Antibody Fv designs against a bacterial DUF433 domain-containing protein

Target sequence: MKGARTMQAVASWISKKADRCGGDACIRDTRIPVWVLVGYRRLGTTDHEILRAYPTLLAGDLEAAWDYLAKNPEEIATAIRENQEGADGFVE

Starting Fv, with heavy (HC) and light (LC) chains each numbered sequentially: VH: EVQLVQSGAEVKKPGSSVKVSCKASGYDTEYRVSHWVRQAPGQSLEWIGYIFDFDTNTDYNQKFKNRATLTVDNPTNTAYMELSSLRSEDTAFYYCVNIKLRGDYWGQGTLVTVSS VL: DIQLTQSPSTLSASVGDRVTITCRASESLKYSDGDSLTWFQQKPGKAPKLLMYAASKLQSGVPSRFSGSGSGTEFTLTISSLQPDDFATYYCQQDLSLPYSFGQGTKVEVK

In silico complex, binder last:
């Protein structure tokens, strides 16, 4: 677990709201979708590298994201595929 | 490959404000997080804060919280750092930094000199 | 806030020497199975350059004569055989918690 800025100060959760991340599951009230983080992990990016690049995230957020993946693998796989095949070629 | 180009050097009087720009160029497939760091001549580095371009989430070193303002203009890929109520101790090189999953990209630095 | 103290402040060395720089943190930087410590090199008039992250992971494009070790509160950067390009100032930085903080620097200069 990461040090003083970790789960003790802010609880982690996954939210799905139509007005946030296009309804995709995202980390807390951030706009970072779980499928983005899973994509980085599939490319071999470590948790430390993610947390260094995205200081808004907590270590507990990654634990929540991986748990969400474990419980919803087809949802995440579909989200990755659909966003990689998007007509505009951008990540929202 | 991302390149960061900062605005030019500035000379300011105490009590005034400065706004430094940092324009990103090149194709970038990652979300952009812009950190700001300063370095007084001959001294170490000091972290000012970050802004996440995508959702404008910000956080500041408490030392600067009441004087520093970080903003972004996403259409131009430009981040800004404004520092108000300048003092001579604010004389430093100011750097924007994009911290990426596999490396860091630094602007060339902007010297801000605060003198009477 | 986490304070970092580097030693020595200045180090005089010759090409070919083995150089060791130490960074001590005021609290543990341990994160899971790694440590949140980064090393930068800076030459006069230039921005810092990332050398190593996660205490021991070498950044792409950095020569293998650079290595990092340590965990918890004590870390070292080693240059196995100093080259002319290595005369510079070196900074450690913690990225475990905000605000990020830097050591005071170690200047490696020609003997």
């Amino acid at each position: 677990m990461k040090g003083a800025r970790t789960m003790q100060a802010v609880a982690s959760w996954i939210s799905k709201k139509a007005d946030r991340c296009g309804g995709d599951a995202c980390i807390r009230d951030t706009r970072i979708p779980v499928w983005v983080l899973v994509g980085y992990r599939r490319l071999g990016t470590t948790d430390h590298e993610i947390l260094r690049a995205y200081p808004t995230l907590l270590a507990g957020d990654l634990e929540a994201a991986w748990d969400y993946l474990a419980k919803n693998p087809e949802e995440i796989a579909t989200a990755i595929r659909e966003n990689q095949e998007g007509a505009d070629g951008f990540v929202e | 490959e991302v390149q960061l180009v900062q605005s030019g050097a500035e000379v300011k009087k105490p009590g005034s404000s400065v706004k430094v720009s940092c324009k990103a160029s090149g194709y970038d497939t990652e979300y952009r997080v812009s950190h700001w760091v300063r370095q007084a001549p001959g001294q170490s580095l000091e972290w000012i804060g970050y802004i996440f371009d995508f959702d404008t989430n910000t956080d500041y070193n408490q030392k600067f919280k009441n004087r520093a303002t970080l903003t972004v203009d996403n259409p131009t890929n430009t981040a800004y750092m404004e520092l108000s109520s300048l003092r001579s101790e604010d004389t430093a090189f100011y750097y924007c930094v994009n911290i990426k999953l596999r490396g860091d990209y630094w602007g060339q630095g902007t010297l801000v000199t605060v003198s009477s | 806030d986490i304070q970092l103290t580097q030693s020595p402040s200045t180090l005089s060395a010759s090409v070919g020497d083995r150089v060791t720089i130490t960074c001590r943190a005021s609290e543990s930087l341990k994160y899971s199975d790694g440590d949140s410590l980064t090393w930068f090199q800076q030459k006069p008039g230039k921005a810092p350059k990332l050398l190593m992250y996660a205490a021991s992971k070498l950044q792409s494009g950095v020569p293998s004569r650079f290595s990092g070790s340590g965990s918890g509160t004590e870390f070292t950067l080693t240059i196995s055989s100093l080259q002319p390009d290595d005369f510079a100032t070196y900074y450690c930085q913690q990225d475990l918690s905000l605000p990020y903080s830097f050591g005071q620097g170690t200047k490696v200069e020609v003997k």

Every structure and binding effect described here is a computational prediction, not a measurement.

Round 1. HC p.Tyr50Asn, applied to the starting design, yields a much looser predicted binder. In CDR-H2, the tyrosine ring rests against target Pro55, and the variant cannot be placed reliably on the target. Aromatic rings stack well with proline, so a short polar amide probably removes useful support. The starting design remains the current lead.

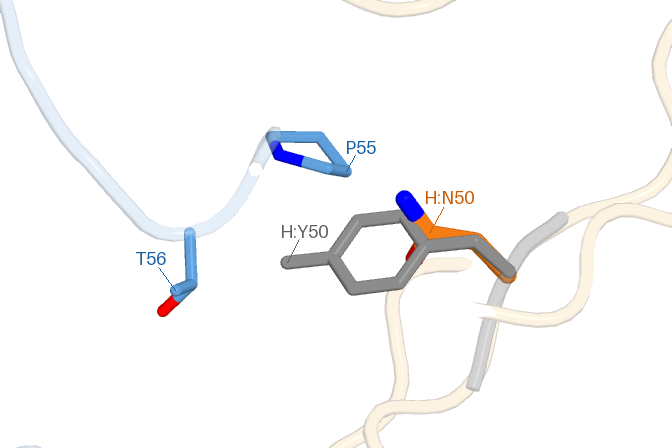
HC p.Tyr50Asn, laid onto the earlier pose near target Pro55 and Thr56, with the old side chain gray, the new one orange and target residues blue. Dashes in these pictures mark polar contacts in a single prediction; the text goes by what most predictions agree on, which may be fewer bonds.

Round 2. With HC p.Phe52Leu/LC p.Ser32Arg, predicted affinity falls. HC Phe52 in CDR-H2 lies against target Ile32, Tyr54 and Thr56, whereas leucine reaches only Thr56. In CDR-L1, arginine forms a salt bridge to target Asp47 where serine had no lasting contact. The lost packing may outweigh the new charge pair, and neither edit is kept.

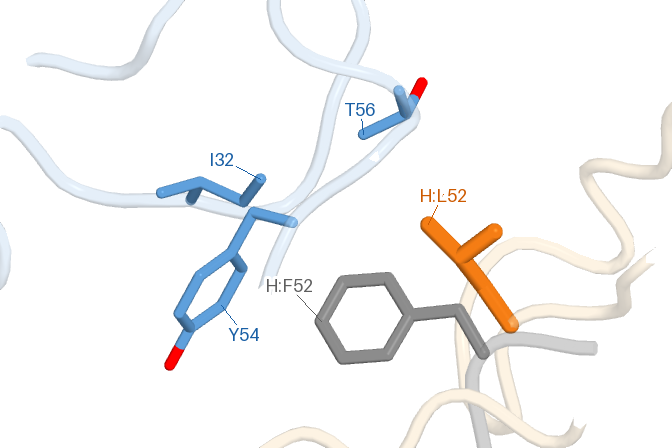
HC p.Phe52Leu beside target Ile32, Tyr54 and Thr56.

Round 3. HC p.Val33Leu/HC p.Asp55Asn seems, in the model, to diminish affinity sharply. HC Val33 in CDR-H1 touches target Pro55, and HC Asp55 in CDR-H2 sits against target Arg31. The variant has no dependable pose, so a poorly fitting leucine cannot be distinguished from the loss of negative charge beside an arginine. Both edits are dropped.

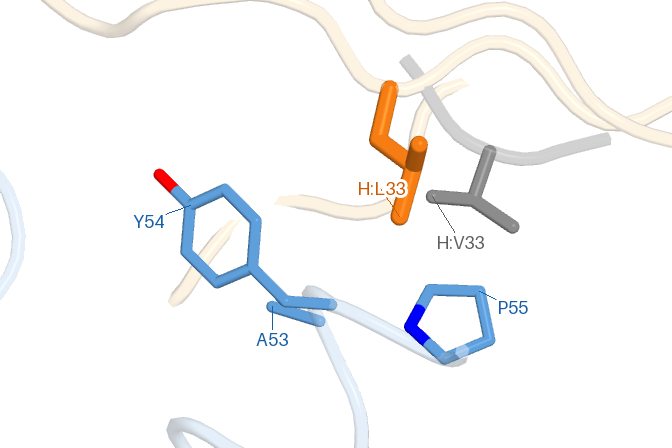
HC p.Val33Leu beside target Ala53, Tyr54 and Pro55.

Round 4. If HC p.Phe52Val/HC p.Asp104Glu is introduced, binding is expected to weaken. Valine only grazes target Thr56, while glutamate preserves the CDR-H3 salt bridge to target Arg52. The pose moves: HC Tyr31 replaces HC Asn57 as a hydrogen-bond partner of target Thr56, and LC Tyr31 leaves target Ala59. Losing the ring is again a plausible cause, though the longer acid may contribute. The current lead stands.

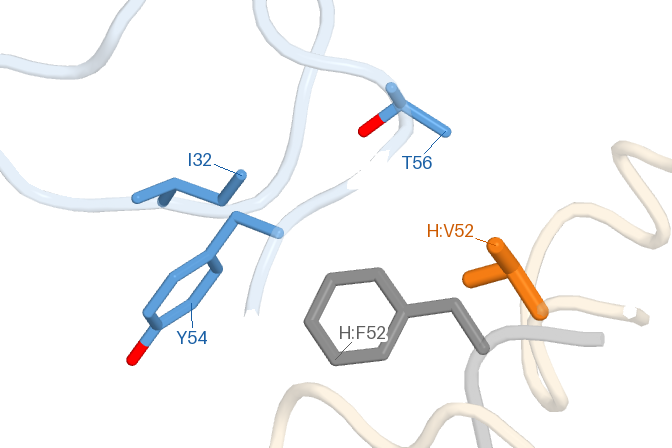
HC p.Phe52Val beside target Ile32, Tyr54 and Thr56.

Round 5. The binder with HC p.Glu30Thr/HC p.Ile99Val is predicted to underperform the current lead. HC Glu30 in CDR-H1 only brushes target Tyr54, but HC Ile99 in CDR-H3 leans on target Arg52. Valine is a carbon smaller and may support that arginine less well. With the variant's pose uncertain, this remains a guess, and the pair is discarded.

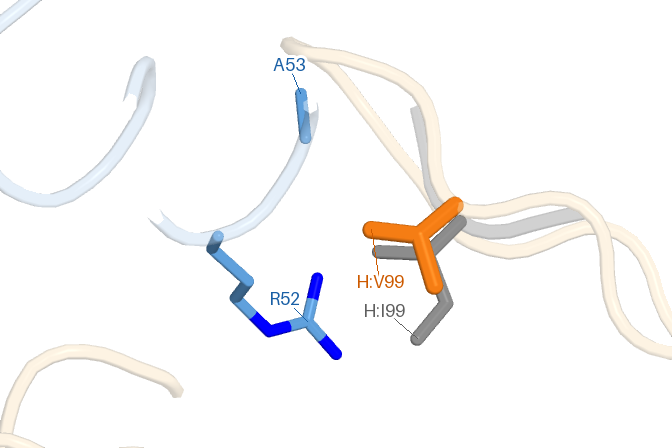
HC p.Ile99Val beside target Arg52 and Ala53.

Round 6. HC p.Asp104Ser/LC p.Leu96Tyr yields a far looser binder in the prediction. Serine cannot make the salt bridge from HC Asp104 to target Arg52, and tyrosine adds bulk in CDR-L3 where leucine just skims target Arg5. No reliable pose emerges. Either the missing charge or the added ring could be responsible, and neither is retained.

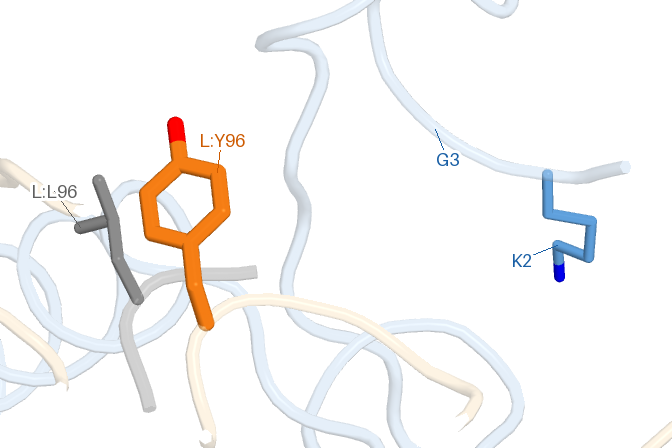
LC p.Leu96Tyr beside target Lys2 and Gly3.

Round 7. With LC p.Tyr31Trp, computed affinity stays about where it was. This CDR-L1 tyrosine covers target His48, Leu51 and Ala59. Tryptophan keeps His48 and Leu51 and exchanges Ala59 for target Arg5. The patch appears to accept either ring, and the current lead keeps its tyrosine.

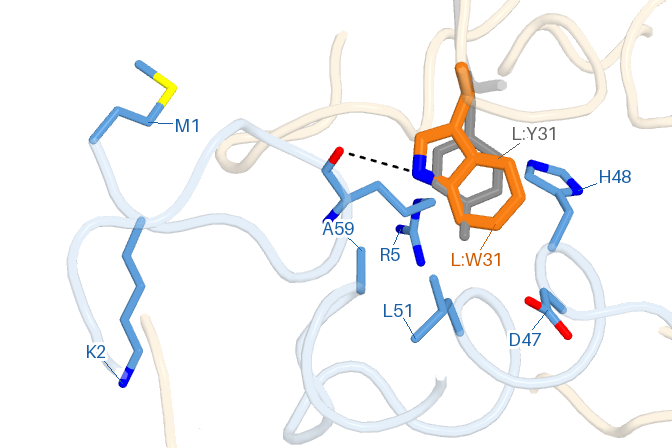
LC p.Tyr31Trp among target residues including Arg5, His48, Leu51 and Ala59.

Round 8. HC p.Phe54Asn seems to diminish predicted affinity. The CDR-H2 phenylalanine lies against target Arg31, while asparagine makes no persistent target contact. An aromatic face suits both the aliphatic stem and the flat charged tip of arginine, which a small amide probably cannot cover. Phenylalanine stays.

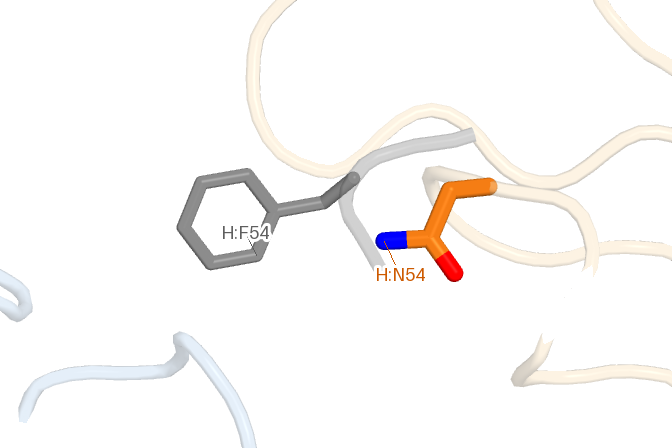
HC p.Phe54Asn, with the old binder laid onto the new pose and no target residue near enough to draw.

Round 9. If HC p.Phe52Trp is introduced, modelled binding weakens. Tryptophan meets the same target residues as phenylalanine, Ile32, Tyr54 and Thr56, so the contacts do not explain the decline. Taken with the leucine and valine variants, this suggests a site that suits the particular size and shape of phenylalanine. The edit is not kept.

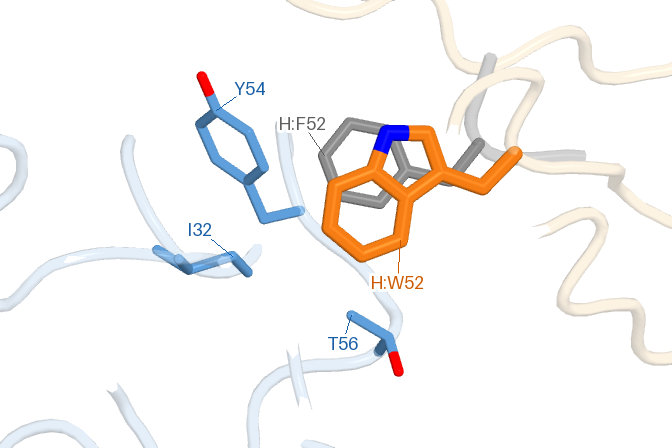
HC p.Phe52Trp beside target Ile32, Tyr54 and Thr56.

Round 10. The binder with HC p.Leu101Pro is predicted to outbind the current lead. In CDR-H3, leucine nestles among target Tyr40, Thr45, Ile50, Ala53 and Tyr54. Proline keeps Tyr40, Thr45 and Ala53 and meets Glu49 in place of Ile50 and Tyr54. Elsewhere, HC Tyr31 gains target Pro33, HC Phe54 gains target Ile32, and HC Phe52 moves from target Tyr54 to Pro55, while HC Asn57 loses its hydrogen bond to target Thr56. A compact ring that restrains the backbone may seat the loop better against this largely helical surface. This variant becomes the current lead.

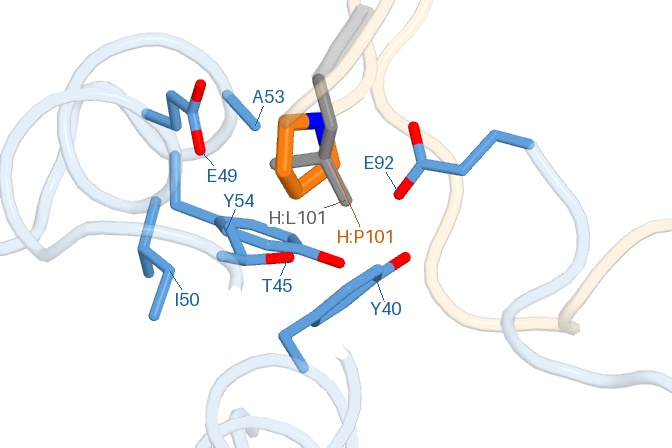
HC p.Leu101Pro among target residues including Tyr40, Thr45, Glu49, Ile50, Ala53 and Tyr54.

Round 11. HC p.Tyr50Ser/LC p.Leu96Phe, applied to the new lead, yields a much looser predicted binder. Serine loses the tyrosine's contact with target Pro55. LC Phe96 settles against target Thr6, where leucine only grazed Ala4, Arg5 and Thr6. CDR-H3 contacts also rearrange, and LC Tyr31 loses a hydrogen bond to the backbone of target Ala59. Round 1 makes the missing tyrosine a likely cause, without clearing the phenylalanine. Both edits are dropped.

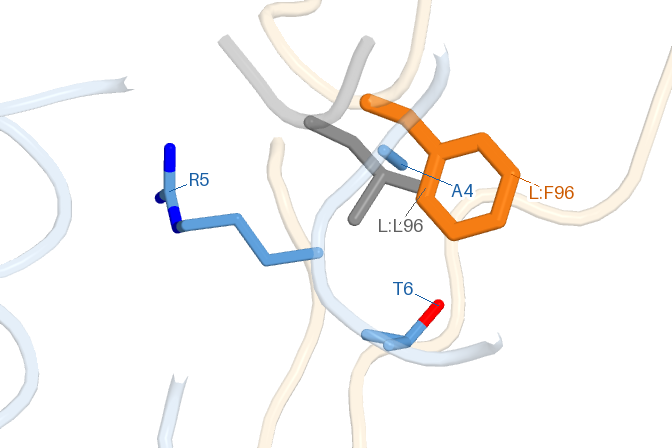
LC p.Leu96Phe beside target Ala4, Arg5 and Thr6.

Round 12. With HC p.Tyr31Phe/LC p.Ser97Asn, predicted affinity rises. In CDR-H1, phenylalanine retains the tyrosine's contacts with target Pro33, Trp35 and Val36 and its backbone hydrogen bond to target Tyr54, so the hydroxyl looks dispensable on this nonpolar patch. In CDR-L3, asparagine hydrogen-bonds to target Thr6, which serine scarcely reached. LC Tyr31 and LC Asp33 gain hydrogen bonds to target His48, and LC Tyr53 reaches target Arg52, although LC Asp95 loses a backbone hydrogen bond to target Arg5. The credit cannot be divided, and both edits enter the current lead.

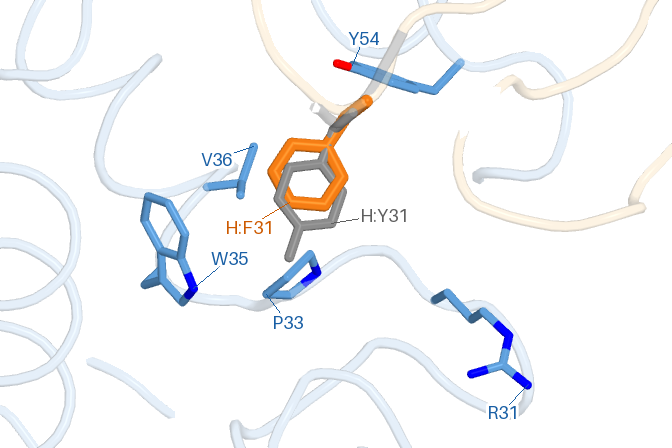
HC p.Tyr31Phe beside target Arg31, Pro33, Trp35, Val36 and Tyr54.

Round 13. LC p.Ser36Ala seems to diminish modelled affinity greatly. This CDR-L1 serine only brushes target His48 in the current lead, though it hydrogen-bonds there in the starting design. Alanine grazes target His48 and Arg5, a local change too small to explain the outcome. Farther away, HC Phe31 and HC Val33 lose contacts with target Tyr54, and HC Phe54 leaves target Ile32. The hydroxyl may help position the loop and, through it, the whole Fv. Serine stays.

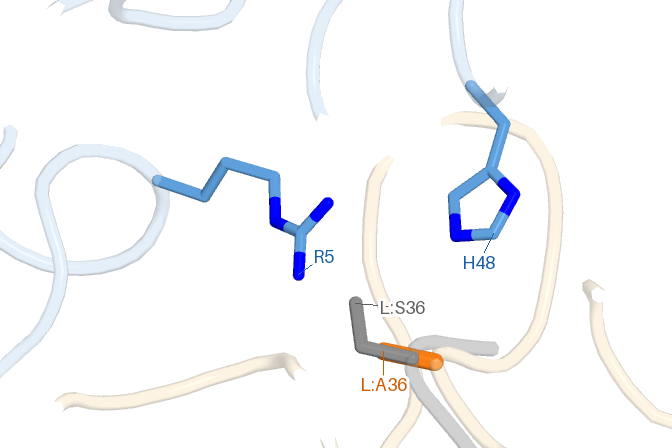
LC p.Ser36Ala beside target Arg5 and His48.

Round 14. If HC p.Ile99Thr/LC p.Asn97Ser is introduced, binding is predicted to weaken. Threonine trades the isoleucine's packing against target Arg52 for a hydrogen bond to the backbone of target Ala53. Restoring LC Ser97 gives up the hydrogen bond to target Thr6 and leaves a faint touch on target Gly3. LC Tyr31 also loses its backbone hydrogen bond to target His48. Either edit could carry the cost, so the current lead keeps both original side chains.

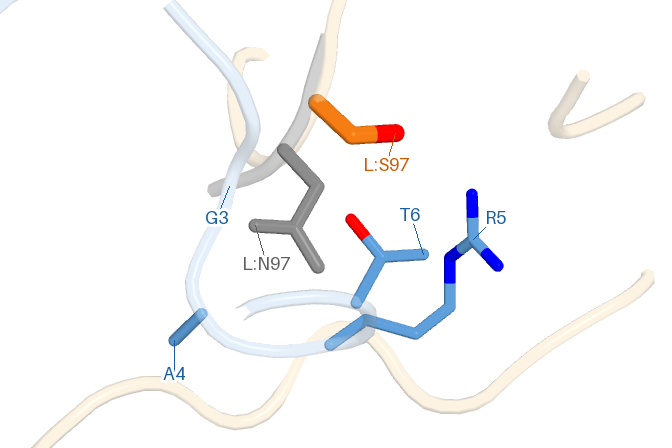
LC p.Asn97Ser beside target Gly3, Ala4, Arg5 and Thr6.

Round 15. The binder with LC p.Tyr31Asp/LC p.Tyr100Val underperforms the current lead in the prediction. LC Tyr31 lies against target Arg5, Leu51 and Ala59 and hydrogen-bonds to His48 and Ala59, whereas aspartate merely skims target Lys2. In CDR-L3, valine loses the light contacts of LC Tyr100 with target Arg52 and Pro55. The Fv shifts, and LC Tyr53 and LC Asp95 no longer press against target Arg52. Since tryptophan is tolerated at LC position 31, losing aromatic cover there is a plausible cause. Neither edit is kept.

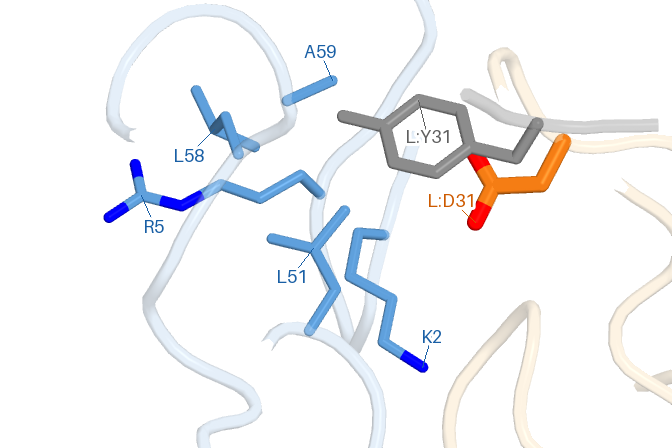
LC p.Tyr31Asp beside target Lys2, Arg5, Leu51, Leu58 and Ala59.

Round 16. HC p.Asp55Glu yields a far looser computed binder. Aspartate sits against target Arg31, but glutamate finds no stable partner despite having the same charge. Nearby, HC Phe52 moves from target Pro55 to Ile32 and Tyr54, HC Phe54 loses target Ile32, and HC Phe31 loses its backbone hydrogen bond to target Tyr54. Charge alone appears insufficient, and the shorter acid may help shape CDR-H2. Aspartate stays.

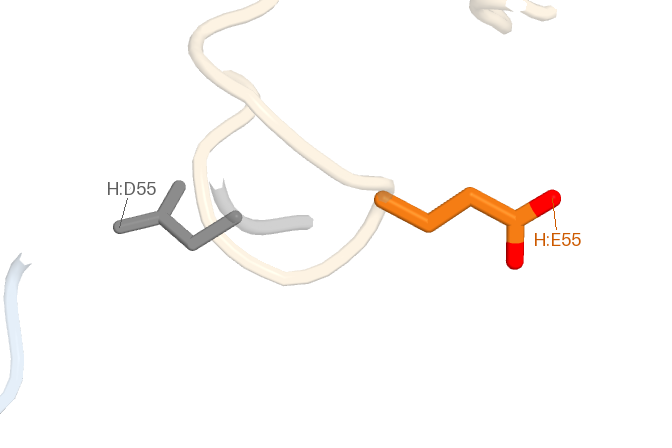
HC p.Asp55Glu, with the old binder laid onto the new pose and no target residue within drawing range.

Round 17. With HC p.Val33Phe/LC p.Asp95Glu, predicted affinity rises. In the current lead, HC Val33 contacts only target Tyr54, while phenylalanine spans Tyr54, Pro55 and Thr56. HC Phe52 moves off target Pro55 and Thr56 onto Arg31 and Ile32, and HC Phe54 loses target Ile32. In CDR-L3, glutamate keeps the salt bridge to target Arg52 without the aspartate's close packing, and HC Lys100 gains a backbone hydrogen bond to that arginine. A flat ring may cover the target loop better than valine or the leucine of round 3, but neither edit is tested alone. Both join the current lead.

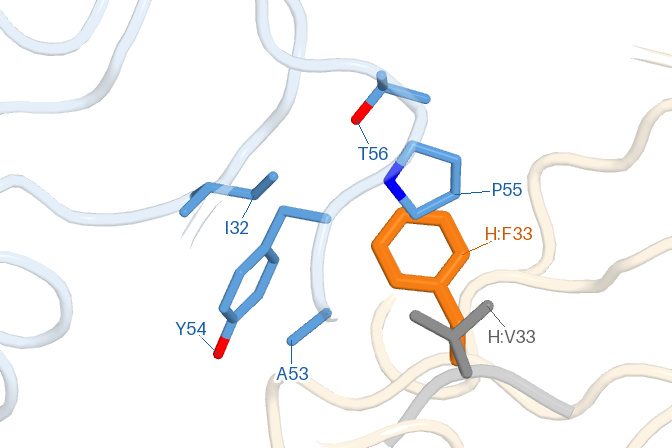
HC p.Val33Phe beside target Ile32, Ala53, Tyr54, Pro55 and Thr56.

Round 18. HC p.Pro101Tyr seems to diminish predicted affinity sharply. Proline now contacts target Tyr40, Thr45, Glu49, Ile50, Ala53 and Glu92, with a backbone hydrogen bond to Arg52. Tyrosine keeps only Tyr40 and Thr45. Its neighbors also let go, HC Lys100 of target Arg52 and HC Arg102 of target Gly44 and Glu49. The large ring probably fits the recess poorly, and the loop loses proline's restraint. The edit is dropped.

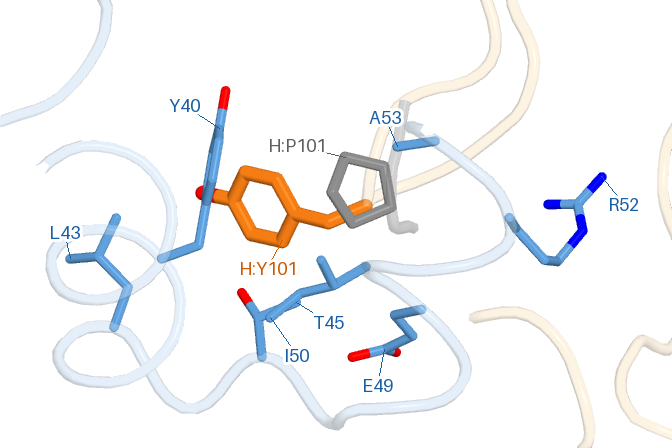
HC p.Pro101Tyr among target residues including Tyr40, Thr45, Glu49, Ile50, Arg52 and Ala53.

The best design is the round 17 lead, which carries HC p.Tyr31Phe/HC p.Val33Phe/HC p.Leu101Pro/LC p.Asp95Glu/LC p.Ser97Asn. It has a confidently modelled interface and is predicted to bind far better than the starting design.

Final sequence: VH: EVQLVQSGAEVKKPGSSVKVSCKASGYDTEFRFSHWVRQAPGQSLEWIGYIFDFDTNTDYNQKFKNRATLTVDNPTNTAYMELSSLRSEDTAFYYCVNIKPRGDYWGQGTLVTVSS VL: DIQLTQSPSTLSASVGDRVTITCRASESLKYSDGDSLTWFQQKPGKAPKLLMYAASKLQSGVPSRFSGSGSGTEFTLTISSLQPDDFATYYCQQELNLPYSFGQGTKVEVK

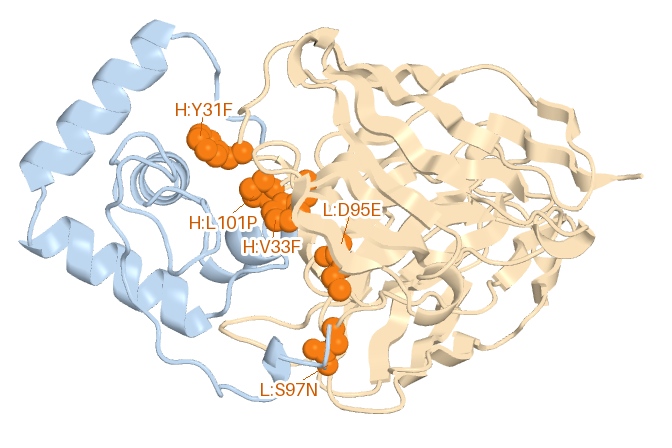
The whole final complex, with the target pale blue, the binder pale orange and side chains that differ from the start as orange spheres.

For this target, the predictions favor aromatic cover from the heavy chain: HC Phe33 and Tyr50 over the target's Tyr54–Thr56 loop, HC Phe52 and Phe54 around target Arg31 and Ile32, and HC Phe31 against target Pro33, Trp35 and Val36. They favor compact proline at HC position 101, in the recess beside target Tyr40 and Thr45. Target Arg52 is met by acids, HC Asp104 and LC Glu95, and by nonpolar HC Ile99. In the final model, HC Arg102 also forms salt bridges to target Glu49 and Glu92, though no edit tests it.

On the light chain, the predictions favor a large aromatic at position 31 and serine at position 36, near target His48. LC Asn97 belongs to a favored pair, but it ends up against target Gly3 without its Thr6 hydrogen bond.

Single edits argue against small polar residues at HC positions 50 and 54, tryptophan at HC 52, glutamate at HC 55, tyrosine at HC 101 and alanine at LC 36. Evidence against smaller residues at HC 52 and 99, loss of the acid at HC 104 and aromatics at LC 96 comes only from paired edits and is less certain.